Mutating a nanobody against a TIGR00156 family protein

The target is a TIGR00156 family protein from Enterobacteriaceae, possibly a single domain of it: MVSSVEQPGYVQGGFTGPAPTQTSVSQAKKQWDDAWVVLEGNIIRQVGHELYEFRDSSGTVYVDIDNKYWMGQTASPADKVHIEGEVDRDWDGIKIDVKNIRVMK

The starting binder is a nanobody of 119 residues: QVQLVESGGGLVQPGGSLRLSCAASGSISSLYEMGWYRQAPGEQRESVASMYDDGTTIYADSVKGRFTISRDNAKNTVALQMNSLKPEDTAVYYCHAELARGVYLSDYWGQGTQVTVSS

The site lies mostly on the target's strands, where T60, V61 and Y62 offer a packing surface near the charged R45, E53 and R55. Helix residue K29 and an acidic stretch from D88 to D92 also take part. The binder's CDR1 and CDR2 loops face the region around target R45, while CDR3 reaches from target T60 and Y62 to the acidic stretch. Numbering runs sequentially along each chain, without an antibody scheme.

All structures and binding changes here are computed, and none is measured in the lab. Each mutant is built on, and compared with, the best design so far, called the reference.

1. What does L105E, in CDR3, do to binding? Prediction: it weakens binding. Binder L105 packs against target T60, V61 and Y62, whereas the mutant cannot be placed reliably on the target. Burying a carboxylate where a hydrocarbon sat is probably costly. The starting design remains the reference.

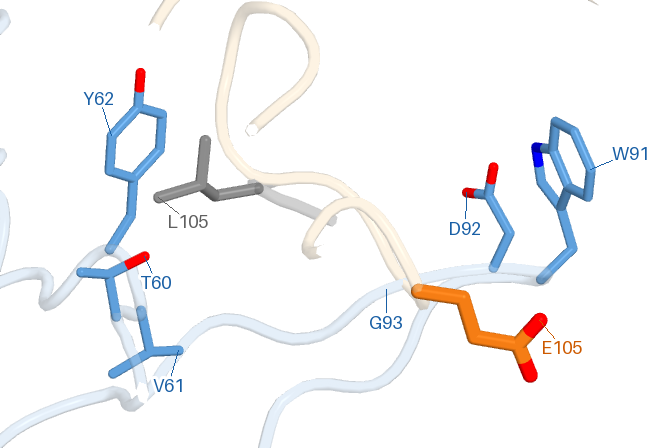
L105E near target T60, V61 and Y62, with the mutant laid onto the earlier pose, the old side chain gray, the new one orange and target residues blue. Each close-up shows one of several predicted models, with close polar atoms joined by dashes; a bond that most other predictions lack is treated as absent in the text.

2. How does the CDR3 combination E98L+G102D+D107I fare? Prediction: it is disfavored by the calculation. In the reference, binder E98 hydrogen-bonds to target T60 but sits near the like-charged target E53. Binder G102 only grazes target Y62, and binder D107 forms a salt bridge with target K29. Isoleucine cannot make that bridge, but the mutant's pose is uncertain and no single mutation can be blamed. The set is dropped.

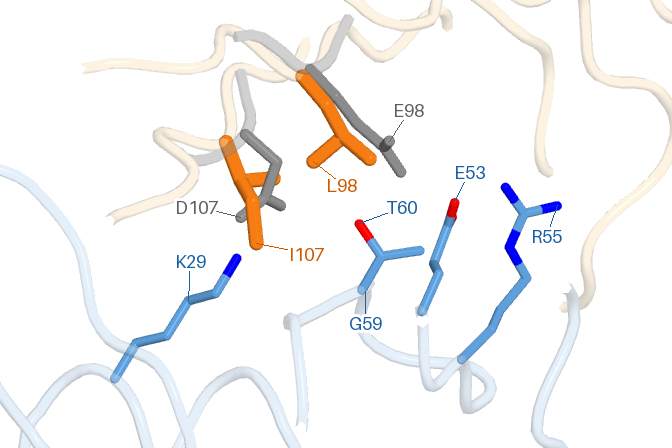
D107I and E98L near target K29, E53 and T60, with the mutant laid onto the earlier pose.

3. What happens with Y32M, in CDR1? Prediction: binding is much stronger. The tyrosine hydrogen-bonds to target R45 and packs on target Y62, while methionine only brushes them. Binder Y52, meanwhile, gains packing against target I44. A flexible side chain may let the neighboring loop settle, though the contacts hardly explain so large a gain. This mutant becomes the reference.

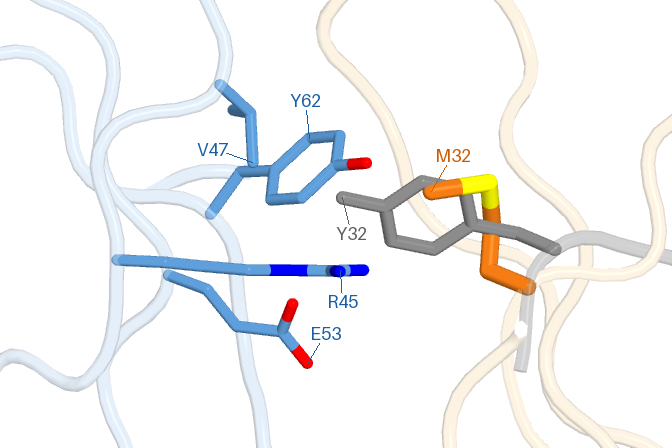
Y32M beside target R45, V47, E53 and Y62.

4. What is the effect of G102R, in CDR3? Prediction: it is severely damaging. Glycine has only a glancing contact with target Y62, and arginine does little more, skimming target L51 and Y62 without forming a salt bridge. The contacts leave the loss unexplained, although replacing glycine can restrict the shapes a loop adopts. The reference stays.

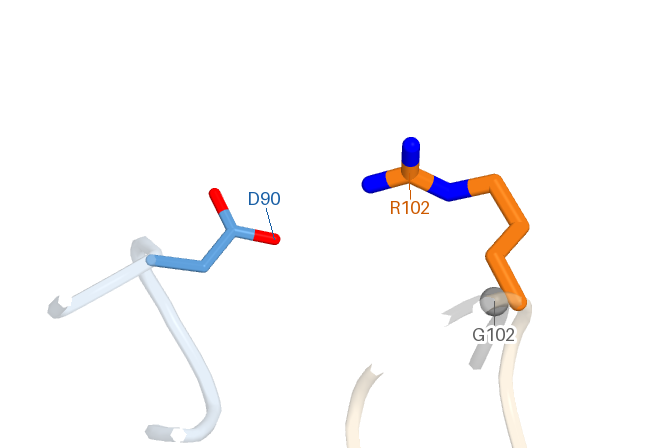
G102R shown with target D90.

5. How does I58T, in CDR2, compare? Prediction: binding is weaker. Isoleucine packs on target I44 and R55, but the smaller, polar threonine makes no lasting contact. Binder S50 also loses its hydrogen bond to target R55, and binder Y52 its packing on target I44 and R45, although binder E98 gains a salt bridge with target K29. Nonpolar bulk here seems to help seat CDR2, and I58 is kept.

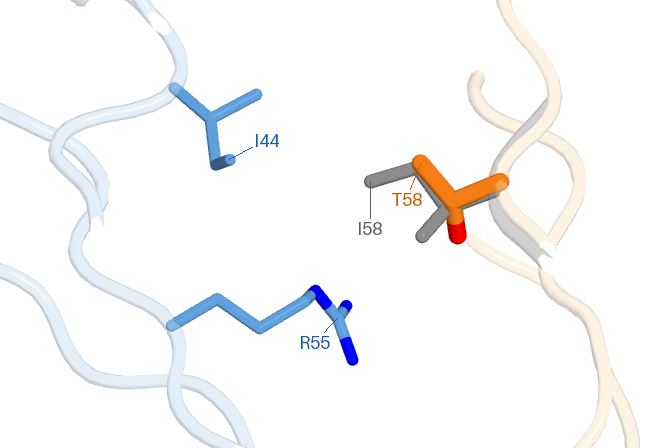
I58T beside target I44 and R55.

6. What follows from D54P+G102S+L105F, spanning CDR2 and CDR3? Prediction: the combination is strongly disfavored, and no dependable pose emerges. Proline removes the charge that binder D54 pairs with target R45. Serine replaces a glycine that scarcely meets the target, and phenylalanine puts a rigid ring where leucine rests on target V61 and Y62. Any of these could contribute, and none is carried forward.

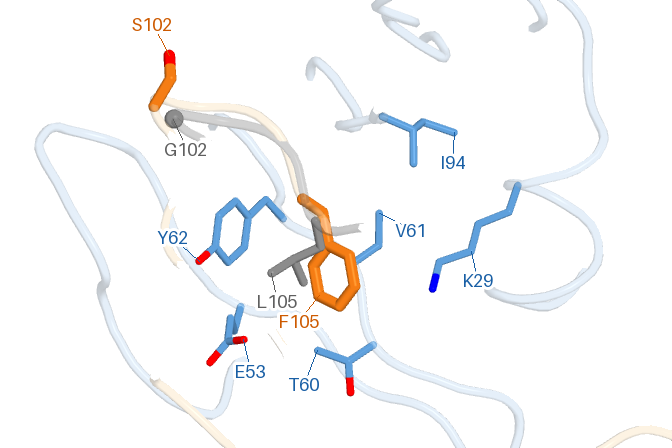
L105F and G102S with target residues including T60, V61, Y62 and I94.

7. What about M32Y+E98L+G102R, across CDR1 and CDR3? Prediction: together they strengthen binding. Where methionine made little contact, the restored tyrosine hydrogen-bonds to target E53. Leucine 98 packs on target T60 in place of a hydrogen bond and removes a negative charge near target E53, while arginine 102 touches the target only lightly. Binder Y37 gains packing on target S58, but salt bridges from binder D53 to target R45 and from binder R101 to target D90 disappear.

Relief of charge repulsion is a plausible benefit, yet no mutant isolates E98L. Since G102R alone is predicted to be damaging, and M32Y reverses an earlier gain, context evidently matters. All three mutations enter the reference.

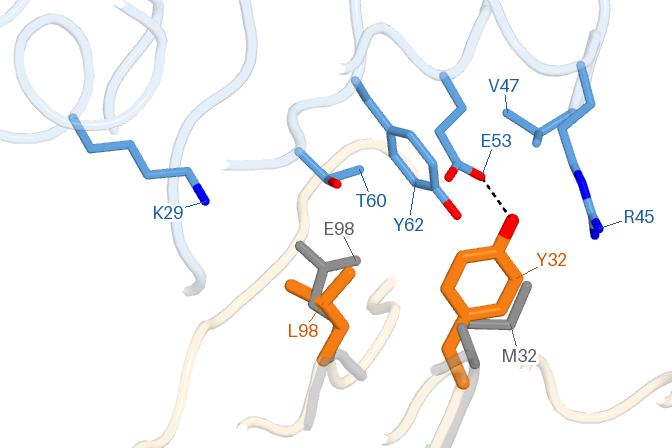
M32Y and E98L with target residues including R45, E53, T60 and Y62.

8. How does the design respond to M34V, in CDR1? Prediction: the mutation is advantageous. Neither side chain keeps contact with the target, so the effect is presumably indirect, perhaps through the way valine supports the loop. Binder Y32 gains packing on target V47 and Y62. Against that, binder E33 comes close to the like-charged target E53, and binder Y37 and I58 lose packing on target S58 and I44, respectively. M34V joins the reference.

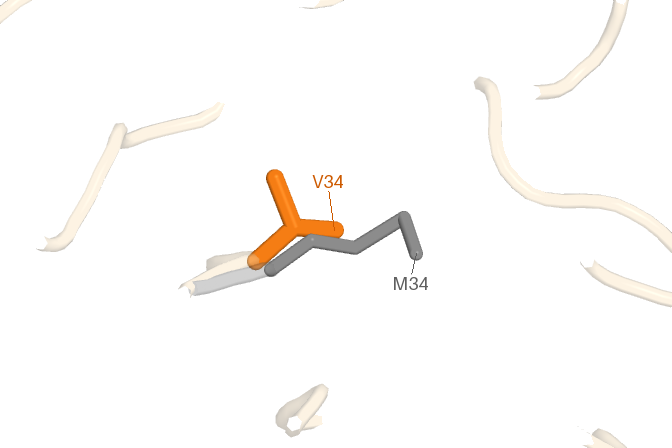
M34V, with no target residue close enough to be drawn.

9. What does L105M, in CDR3, bring? Prediction: it greatly weakens binding. Methionine packs on target T60, V61 and Y62 just as leucine does, and adds a backbone hydrogen bond with target I94. Other CDR3 residues gain packing, though binder R101 loses its hold on target W91. These contacts do not account for the drop; leucine's branched shape may simply fit better. L105 stays.

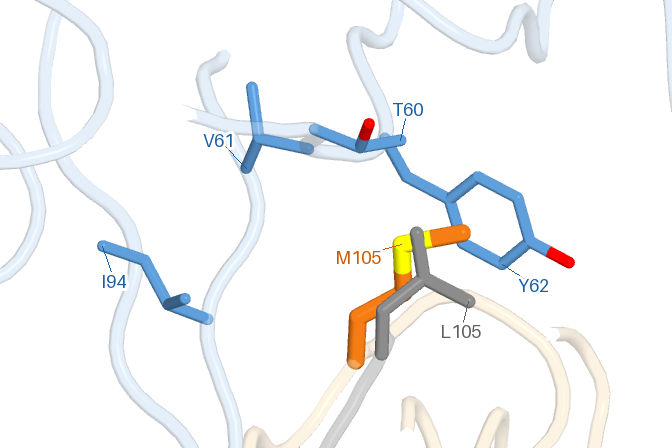
L105M against target T60, V61, Y62 and I94.

10. How is Y32I, in CDR1, received? Prediction: the calculation disfavors it. In this reference, tyrosine hydrogen-bonds to target R45 and E53 and packs on both, as well as on target V47 and Y62. Isoleucine retains only the packing on Y62. Binder Y52 gains contact with target I44 and binder D53 a salt bridge with target R45, apparently without making up the loss. Tyrosine is kept, though trial 3 suggests that its value depends on the surrounding sequence.

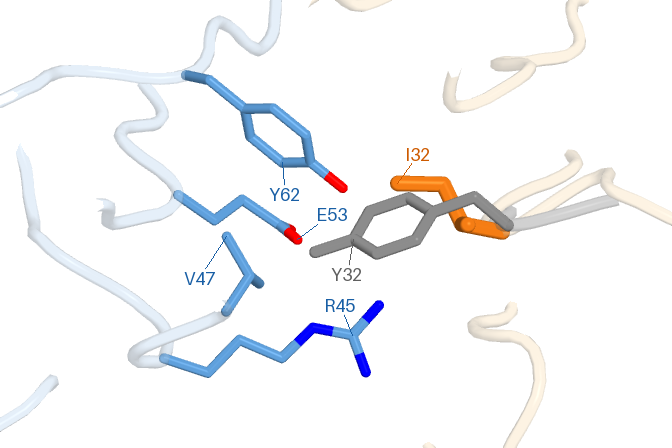
Y32I beside target R45, V47, E53 and Y62.

11. Where does I58L, in CDR2, leave binding? Prediction: it is tolerated, with essentially no change. Both isomers pack on target R55, whose side chain has a hydrocarbon stretch beneath its charged tip. Taken with I58T, this suggests that size and nonpolar character matter more here than branching. The reference keeps I58.

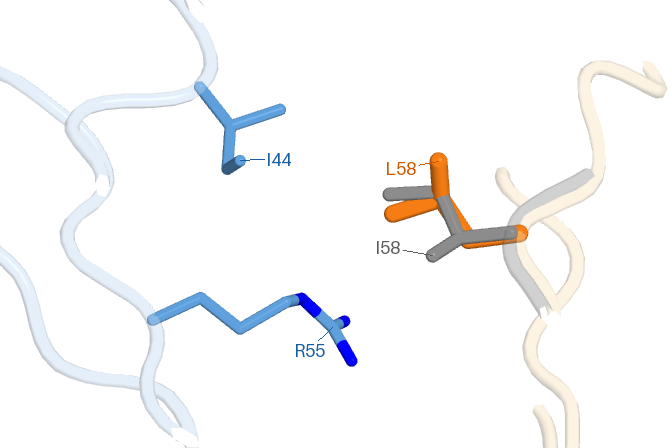
I58L beside target I44 and R55.

12. What comes of L105I, in CDR3? Prediction: binding is far weaker. Isoleucine still packs on target T60, V61 and Y62, and a backbone hydrogen bond to target K29 appears. Further away, binder Y32 loses packing on target V47 and binder Y37 on target G59, while binder Y52 and Y104 gain contacts. Branching next to the backbone may alter how the binder sits, though the contacts give no clear cause. The mutation is dropped.

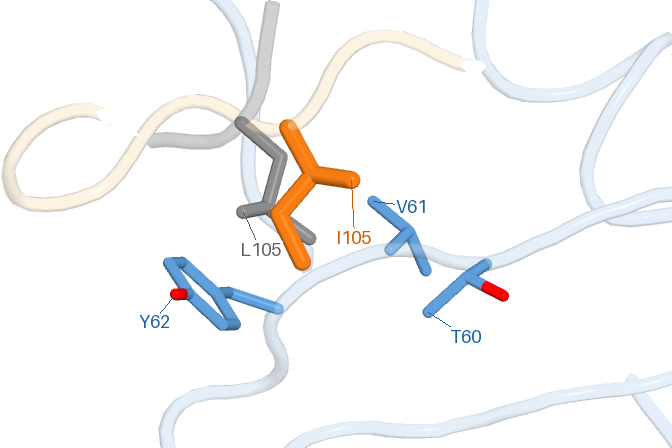
L105I against target T60, V61 and Y62.

13. How does L98I+V103R+S106D, all in CDR3, perform? Prediction: the set weakens binding. Isoleucine 98 preserves the packing on target T60. Arginine 103 gives up valine's packing on target L51 and K95, instead touching target Y62 and making a salt bridge and a backbone hydrogen bond with target D92. Aspartate 106 loses serine's hydrogen bond to that same D92, which might repel it. The binder shifts, bringing its Y37 against target R55 and taking its Y32 off target V47 and Y62. The individual effects cannot be separated, and the reference stays.

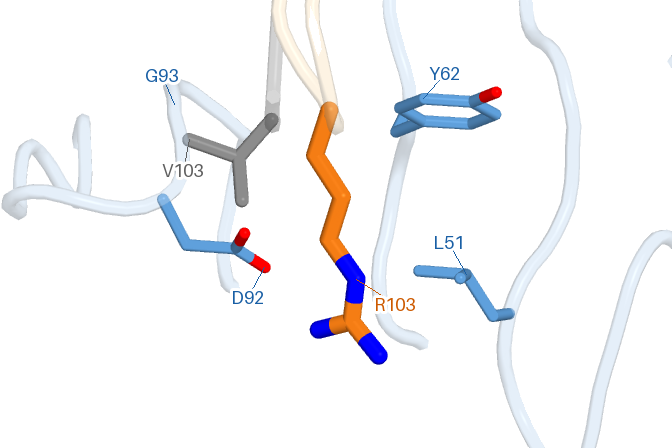
V103R near target L51, Y62, D92 and G93, with the old binder laid onto the new pose.

14. What is the result of L105Y, in CDR3? Prediction: it is highly damaging. Leucine's packing on target T60, V61 and Y62 gives way to a complex that cannot be modelled with confidence. The large ring probably suits this spot poorly, in keeping with the narrow preference for leucine seen so far. L105 is retained.

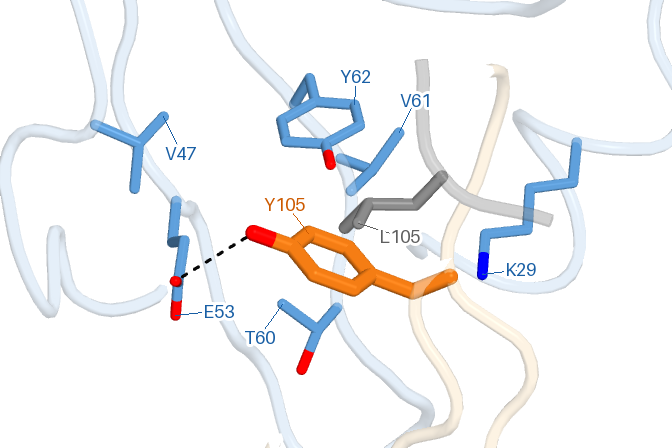
L105Y with target residues including T60, V61 and Y62.

15. What difference does E33D, in CDR1, make? Prediction: binding is much weaker. Glutamate forms a salt bridge with target R55 despite lying near target E53. The shorter aspartate hydrogen-bonds to target T60 instead, losing the bridge while remaining near the like charge. Binder S47 also loses its hydrogen bond to target R55, and binder Y32 and Y37 lose packing, although some contacts form elsewhere, including binder D53 with target R45. Glutamate's reach seems to matter, and it stays.

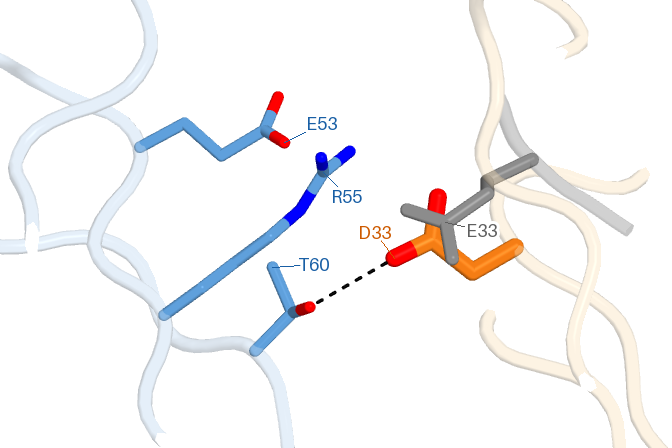
E33D beside target E53, R55 and T60.

16. How does S106T, in CDR3, turn out? Prediction: it is tolerated, leaving binding about the same. Both hydroxyl groups hydrogen-bond to target D92, and the added methyl appears to neither help nor hinder. The reference keeps S106.

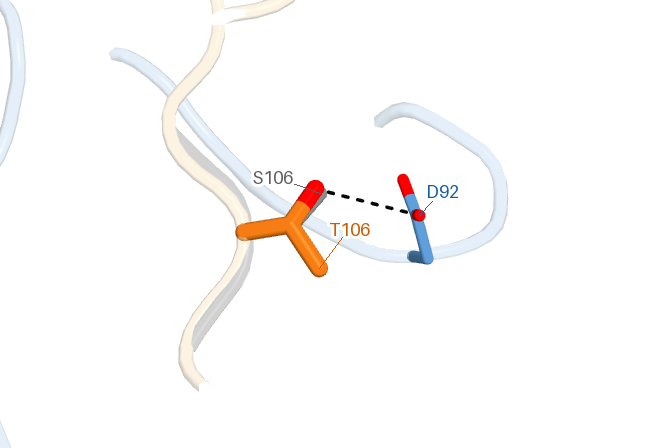
S106T beside target D92.

The best design overall comes from trial 8 and differs from the start by M34V+E98L+G102R. Its interface is modelled with confidence, and its predicted binding is much stronger than that of the starting design.

Its sequence is: QVQLVESGGGLVQPGGSLRLSCAASGSISSLYEVGWYRQAPGEQRESVASMYDDGTTIYADSVKGRFTISRDNAKNTVALQMNSLKPEDTAVYYCHALLARRVYLSDYWGQGTQVTVSS

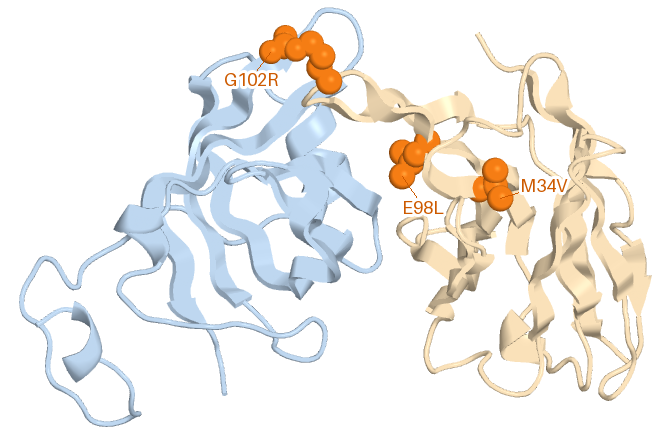
The final complex, with the target pale blue, the binder pale orange and the side chains that differ from the start as orange spheres.

For this target, the predictions favor leucine at binder position 105, resting on target T60, V61 and Y62; even methionine and isoleucine are strongly disfavored. Target R55 is best served by glutamate at binder 33 and by isoleucine or leucine at 58, with binder S47 and S50 adding hydrogen bonds. In the final setting, tyrosine at 32 is favored over isoleucine and links target R45, V47, E53 and Y62, with valine at 34 apparently helping indirectly. Leucine at 98 and arginine at 102 are supported only as part of a combination.

At the acidic stretch, the calculation accepts serine or threonine at binder 106, opposite target D92. The modelled interface also includes binder R101 paired with target D90, V103 and Y104 packed on target K95, and D107 paired with target K29, though none of these is tested alone. The predictions argue against replacing L105, shortening E33 or putting a small polar residue at 58, and against assuming that a mutation will act the same way once the surrounding sequence changes.